Student: The target is diacetyl reductase ((R)-acetoin forming) from Lactobacillus gasseri, possibly just one domain: MTKLAIVTGAGQGIGKGIAERLVKDGYAIAVADINSETATEVANKLRNKGYQAKAYYVDVGENKIVNVIYSAYVFS

The starting nanobody is: EVKLVESGGGLVQPGGSLRLSCAASGSTSSLFVVGWYRQTPGKQRDLVADILGETGKRYGDSVKGRFTISRDNTKNTVYLQMNSLKPEDTAVYYCYGETINFREYWGQGTQVTVSS

Structure prediction before any mutation:
């Protein structure tokens, strides 16, 4: 069973730290940032460590670091 | 498994409006990305708009200010409100979805034609 967290501002600072903590707790991470380069770098580093992560870019600023947590059976 | 079915396409005059709908069925509770792409013959599919989660919206530069994406999770439906349509908006519009295992799903497409 996989859970996914969407973490905004995850290319830097507190958001990056939260994303790094959540992957250790078993979450897949949607690394969301207005800066596409930093989001991609963070997602790539997490994947290189064997975690599930993918970068997503947003146009409109988001003021919450963790927006939505999804859970489902991924390999049913 | 997720199935996406588009509707609402058609012929419209320049300056007109259309609203596209995408009905999602199947294992829809894990759809964390939903959106719309469009394609003209011989070109790659281009982003029109998507929603990440509930609030993270993104629009293609050519449609900003004219198109609005929205999502109704109680109906498992994604909408694209298209205003101030131009001939260059003519394309096949595809609904797009992504589930939490990063699996991508596409609809069959609906034709939008903007012509006088």
């Amino acid at each position: 069973m996989t859970k996914l967290a969407i973490v905004t501002g995850a290319g830097q600072g507190i958001g990056k730290g939260i994303a790094e903590r959540l992957v250790k707790d078993g979450y897949a991470i949607a690394v969301a940032d207005i800066n596409s380069e930093t989001a991609t770098e963070v997602a790539n580093k997490l994947r290189n460590k064997g975690y599930q992560a993918k970068a997503y870019y947003v146009d409109v600023g988001e003021n919450k670091i963790v927006n939505v947590i999804y859970s489902a059976y991924v390999f049913s | 498994e997720v199935k996406l079915v588009e509707s609402g396409g058609g012929l419209v005059q320049p300056g007109g409006s259309l609203r596209l709908s995408c009905a999602a069925s199947g294992s829809t509770s894990s759809l964390f990305v939903v959106g719309w792409y469009r394609q003209t013959p011989g070109k790659q599919r281009d982003l029109v708009a998507d929603i990440l989660g509930e609030t993270g919206k993104r629009y293609g530069d050519s449609v900003k200010g004219r198109f609005t994406i929205s999502r109704d999770n109680t109906k498992n439906t994604v909408y694209l409100q298209m205003n101030s349509l131009k001939p260059e908006d003519t394309a096949v519009y595809y609904c797009y979805g992504e589930t939490i295992n990063f699996r991508e799903y596409w609809g069959q497409g609906t034709q939008v034609t903007v012509s006088s």

Where does it sit?

Tutor: Against target strands carrying Leu4, Ile6, Lys54 and Tyr56, and a loop around Val74. Numbering is sequential along each chain, not an antibody scheme. Nothing here has been made or tested; structures and outcomes alike are computed.

Student: Suppose I introduce Leu31Ile and Gly56Ile. The binder's Leu31 grazes the target's Tyr70, and its Gly56 grazes Val58. What happens to binding?

Tutor: Predicted binding increases, so both carry forward. The pose shifts: Ile31 forms backbone hydrogen bonds with target Tyr73 and Val74 and packs against Val74 and Phe75, while Ile56 meets Val58. Added nonpolar contact probably outweighs losses elsewhere.

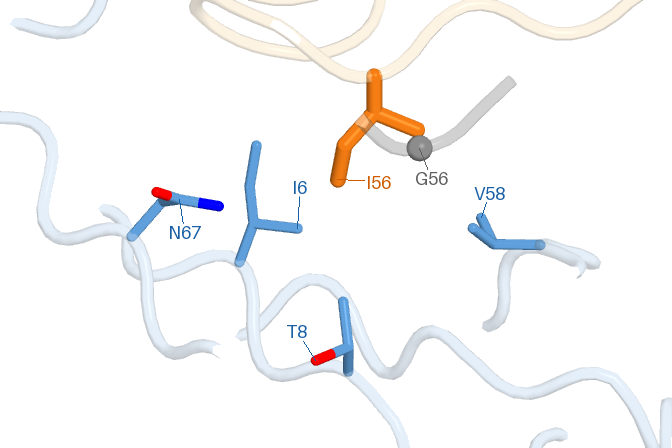
Gly56Ile near target Ile6 and Val58, with the old side chain gray, the new orange and target residues blue. Dashes in these pictures mark polar contacts in a single prediction; the description keeps to bonds found in a majority of the models.

Student: Would skipping Ile51Leu with Arg58Ile mean missing a better binder? Ile51 brushes target Val74; Arg58 hydrogen-bonds to Tyr57's backbone.

Tutor: No, predicted binding declines. Leu51 has no lasting contact, and Ile58 trades the hydrogen bond for packing against target Val58, perhaps a poor exchange.

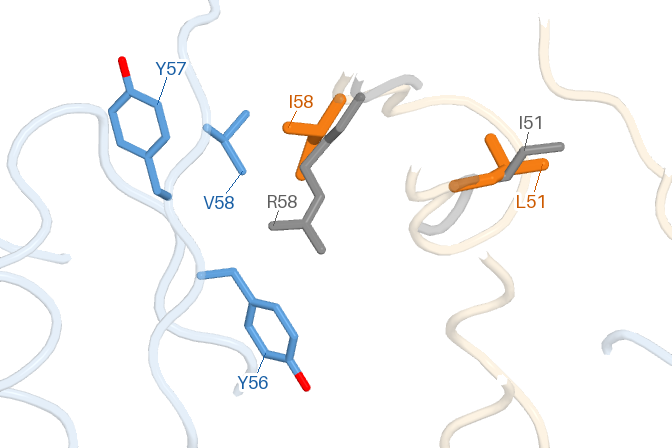
Arg58Ile and Ile51Leu with target Tyr56, Tyr57 and Val58.

Student: Are Val33Leu and Glu54Arg likely to be harmful? Val33 skims target Tyr56 and Val74; Glu54 skims Tyr73.

Tutor: No, they are predicted to help, and both stay. Leu33 packs against target Tyr56, and Arg54 hydrogen-bonds to Ser76's backbone. Longer side chains plausibly bridge gaps here.

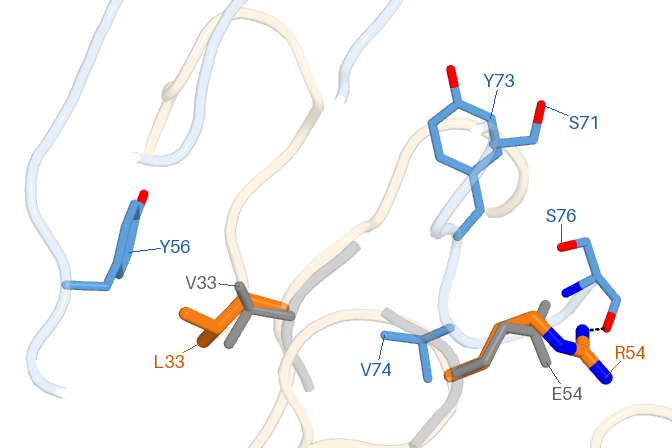
Glu54Arg and Val33Leu with target Tyr56, Tyr73 and Ser76.

Student: Do Val34Ile and Ile100Val strengthen the hold? Val34 touches target Val74; Ile100 touches Thr2, Leu4 and Tyr73.

Tutor: Yes, in the prediction, and both join the best design so far. Each keeps its partners, while Ile34 adds target Phe75 and Val100 adds Lys3. Binder Asn76 also reaches Phe75, suggesting a snugger fit around that ring.

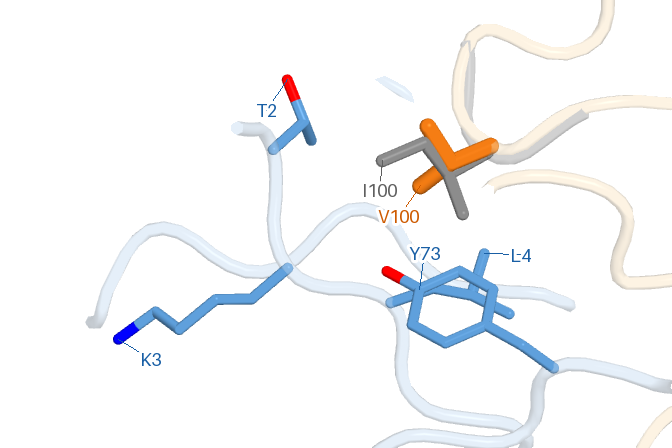
Ile100Val with target Thr2, Lys3, Leu4 and Tyr73.

Student: Does Thr28Asn with Glu104Asn outperform the best design so far? Thr28 grazes target Phe75; Glu104 forms a salt bridge with Lys54.

Tutor: No, it is predicted to underperform. Neutral Asn104 loses the bridge, and Asn28 only brushes target Val74. The pose shifts, pulling binder Ile31 and Ile34 off Val74. Either loss could matter.

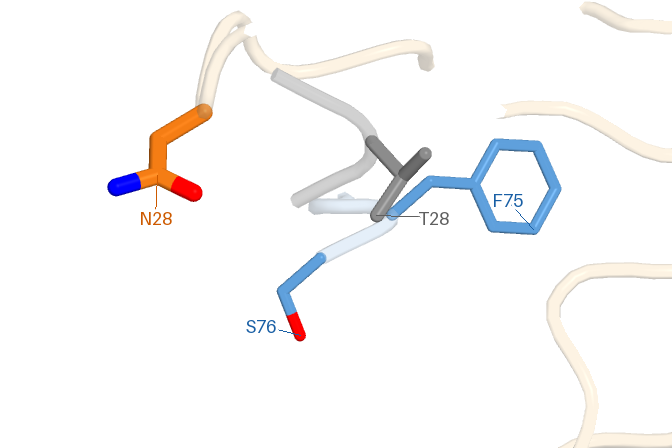
Thr28Asn near target Phe75 and Ser76, with the old binder overlaid on the new pose.

Student: What do Ile31Met and Asn101Leu do to the complex? Ile31 holds target Val74 and Phe75; Asn101 hydrogen-bonds to Thr2.

Tutor: They weaken it greatly in the model. Met31 merely skims target Tyr73, binder Ile34 loses Val74 and Phe75, and Leu101 touches Thr2 without a hydrogen bond. Flexible methionine may brace the loop less well than branched isoleucine.

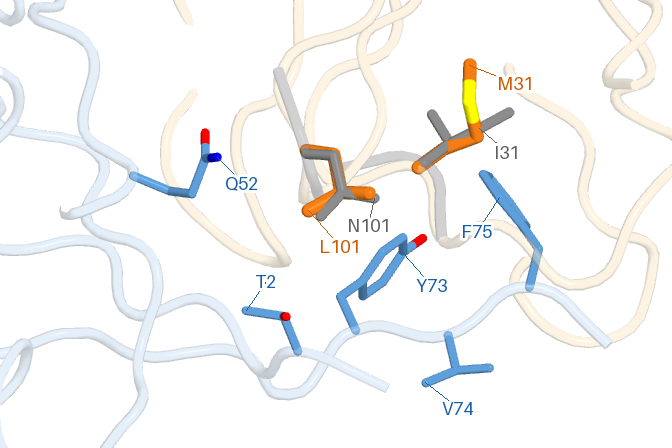
Ile31Met and Asn101Leu with target Thr2, Tyr73, Val74 and Phe75.

Student: What happens if I introduce Leu33Phe and Arg58Tyr? Leu33 rests on target Tyr56; Arg58 bonds to Tyr57's backbone.

Tutor: Predicted binding decreases. Phe33 still meets target Tyr56, while Tyr58 packs against Tyr57 without the hydrogen bond. That loss may count, despite extra packing elsewhere.

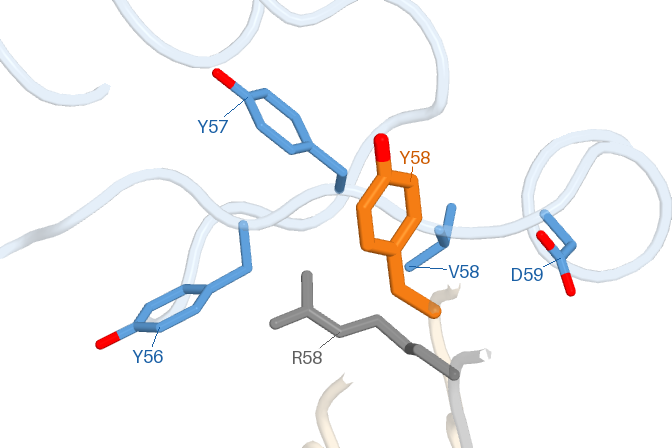
Arg58Tyr with target Tyr56, Tyr57, Val58 and Asp59.

Student: I'm tempted to drop Thr28Leu with Arg54His. Thr28 lightly touches target Phe75; Arg54 hydrogen-bonds to Ser76. Would I miss an improvement?

Tutor: No, computed binding declines. Neither new residue keeps a stable contact, and the pose shifts, loosening target Val74. Histidine is probably too short to reach Ser76.

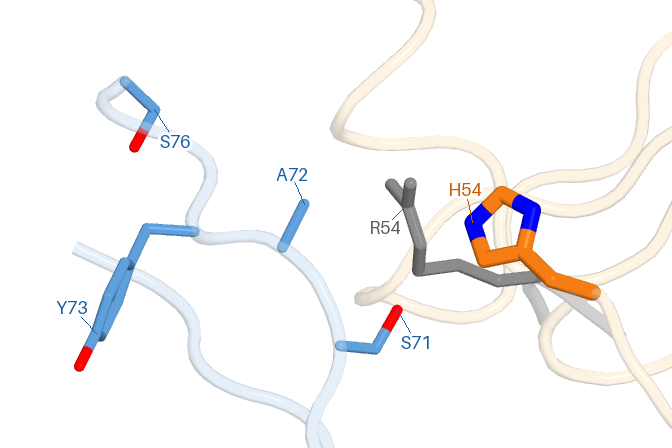
Arg54His with target Ser71, Tyr73 and Ser76.

Student: Are Ile31Phe and Phe102Ile likely to hurt? Ile31 grips target Val74 and Phe75; Phe102 spans Leu4, Ala28, Gln52, Ala53, Lys54 and Tyr56.

Tutor: Yes, the predicted harm is large. The pose shifts, Phe31 loses its grip, and Ile102 keeps only target Gln52, Ala53 and Lys54. Both positions seem sensitive to shape, though their effects cannot be separated.

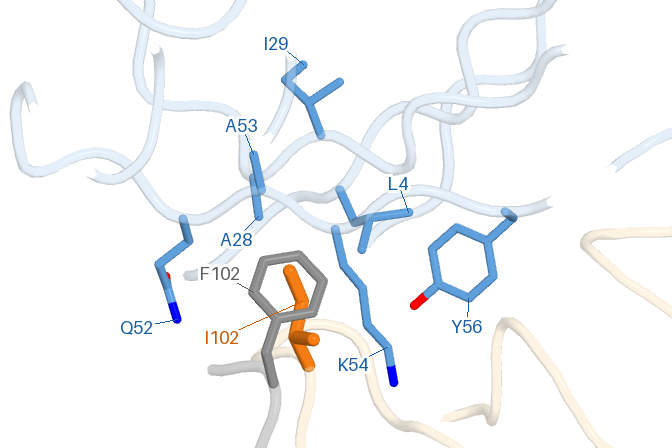
Phe102Ile with target Leu4, Ala28, Lys54 and Tyr56.

Student: Do Arg58Asn and Glu104Asp strengthen binding? Arg58 bonds to target Tyr57's backbone; Glu104 pairs with Lys54.

Tutor: No, modelled binding gets weaker. Asn58 bonds to the target backbone at Tyr57 and Asp59, but Asp104 loses Lys54. Charge apparently needs glutamate's reach, although Asn58 may share the blame.

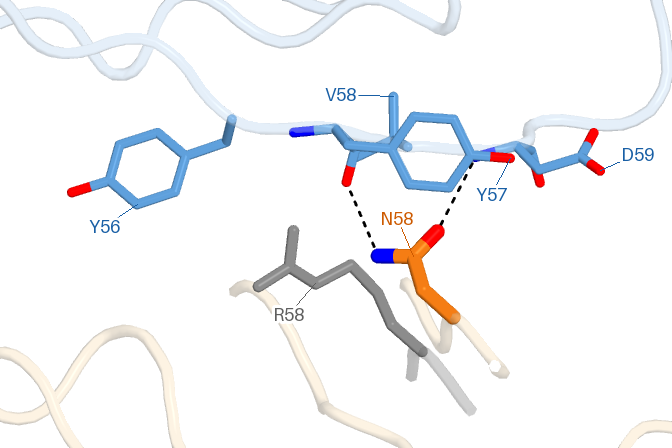
Arg58Asn with target Tyr57, Val58 and Asp59.

Student: Is it fair to say Tyr96Met with Phe102Tyr beats the best design so far? Tyr96 brushes target Lys54; Phe102 covers the patch between Leu4 and Lys54.

Tutor: No, it is predicted to fall far short. Met96 makes no persistent contact, and Tyr102 loses target Leu4, Ala28 and Tyr56. The hydroxyl may suit this largely nonpolar patch poorly.

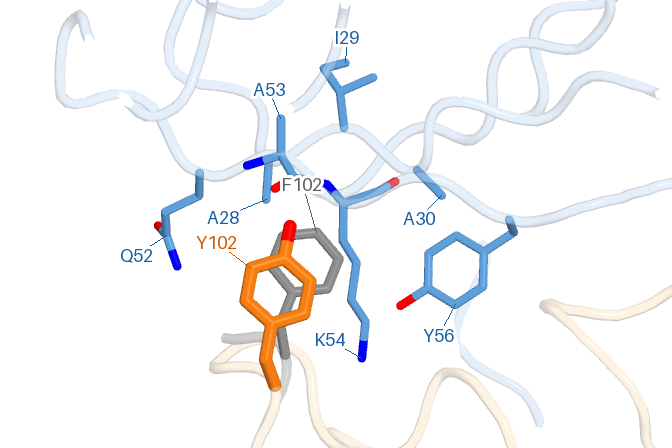
Phe102Tyr with target Ala28, Gln52, Lys54 and Tyr56.

Student: What do Ser30Asn and Phe102Glu do? Ser30 skims target Tyr73; Phe102 occupies that same patch.

Tutor: They sharply weaken the predicted complex. No reliable binding arrangement emerges, so new contacts cannot be read. Burying a charge in place of a hydrophobic ring is plausibly costly.

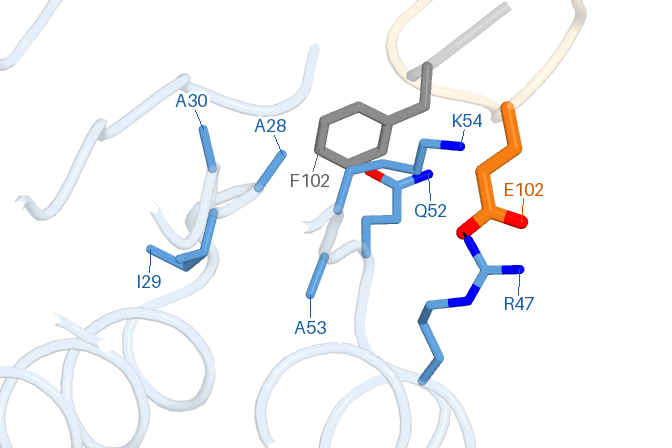
Phe102Glu with target Ala28, Gln52 and Lys54.

Student: Suppose I introduce Thr28Trp and Phe102Leu. Thr28 grazes target Phe75; Phe102 reaches Leu4, Ala28 and Tyr56, among others. What happens?

Tutor: Predicted binding decreases. Leu102 misses those target residues, Trp28 finds no steady partner, and the pose shifts, weakening the hold on Val74. Hydrophobicity without the ring's breadth seems insufficient.

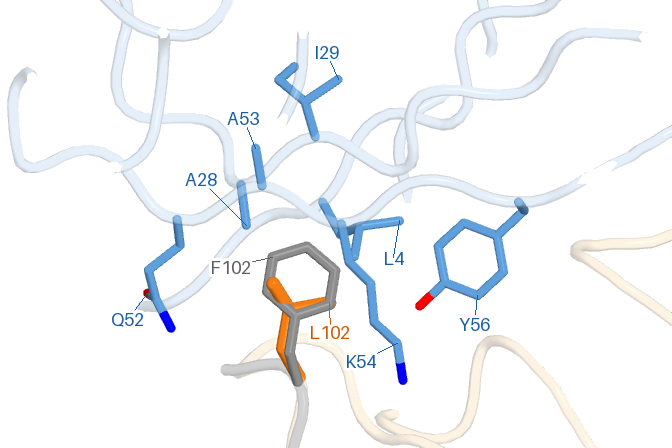
Phe102Leu with target Leu4, Ala28, Lys54 and Tyr56.

Student: Would omitting Thr28Tyr with Phe102Tyr, from those same starting contacts, cost me a better binder?

Tutor: No, predicted binding falls steeply. Tyr102 keeps most contacts, loses target Ala28 and hydrogen-bonds to Ile29's backbone. Tyr28 has no lasting partner, and the pose shifts, loosening Val74. Every mutant replacing Thr28 shows that loosening, so threonine may support the binder loop's shape.

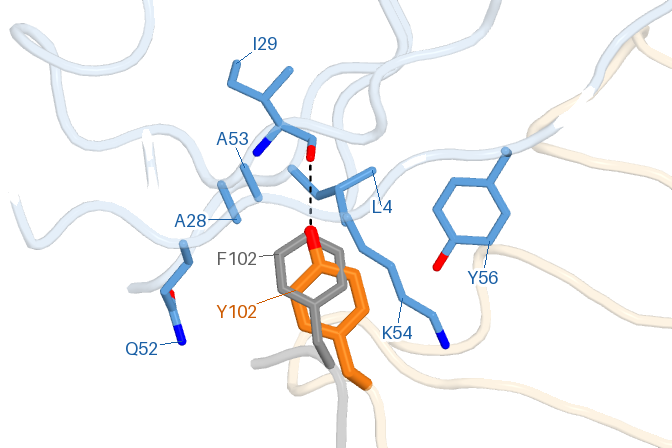
Phe102Tyr with target Leu4, Ile29, Lys54 and Tyr56.

Student: Are Ser29Arg and Phe32Gln likely to be harmful? Ser29 brushes target Tyr73; Phe32 packs against Leu4 and Tyr56.

Tutor: Yes, according to the prediction. Arg29 still only brushes target Tyr73. Gln32 keeps Leu4 but swaps packing on Tyr56 for a hydrogen bond, which may not repay the lost aromatic surface.

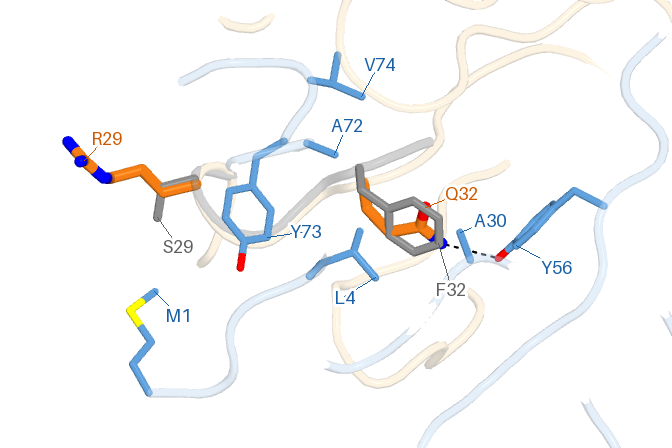
Phe32Gln and Ser29Arg with target Leu4, Tyr56 and Tyr73.

Student: Do Ser29Leu and Ser30Val strengthen the hold? Both serines just skim target Tyr73.

Tutor: No, computed binding weakens. Leu29 reaches target Val74 and Val30 reaches Tyr70, but the pose shifts and binder Ile31 and Ile34 lose Val74. The new packing seems to displace a better arrangement.

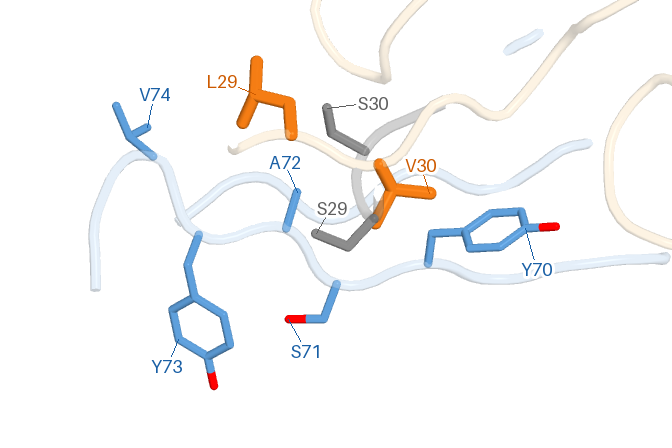
Ser30Val and Ser29Leu near target Tyr70, Tyr73 and Val74, with the old binder overlaid on the new pose.

Student: Which design comes out best?

Tutor: The one combining Leu31Ile, Val33Leu, Val34Ile, Glu54Arg, Gly56Ile and Ile100Val, predicted to bind far better than the start, with a confidently modelled interface: EVKLVESGGGLVQPGGSLRLSCAASGSTSSIFLIGWYRQTPGKQRDLVADILGRTIKRYGDSVKGRFTISRDNTKNTVYLQMNSLKPEDTAVYYCYGETVNFREYWGQGTQVTVSS

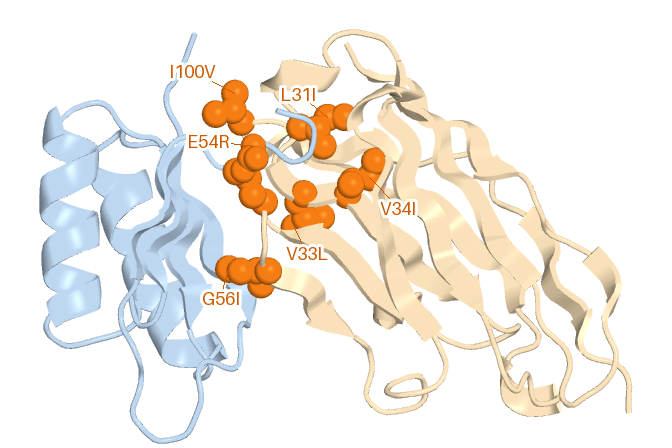
The whole final complex, target pale blue and binder pale orange, with side chains differing from the start as orange spheres.

Student: So what does this target want?

Tutor: Replacements came in pairs, so individual credit is uncertain. The predictions favor binder Ile31 and Ile34 against target Val74 and Phe75, with Ile31 also pairing backbones. Across the strands they favor binder Phe102, Phe32 and Leu33 around target Leu4 and Tyr56, with aliphatic Val100 and Ile56 packing nearby.

For polar contacts, they favor binder Arg54 reaching target Ser76, Arg58 reaching Tyr57, Asn101 bonding to Thr2, and Glu98 and Glu104 pairing with Lys54. They disfavor replacing Phe102, even with tyrosine, shortening those long charged side chains, or adding bulk at binder positions 28 to 30, which often accompanies a looser hold on target Val74.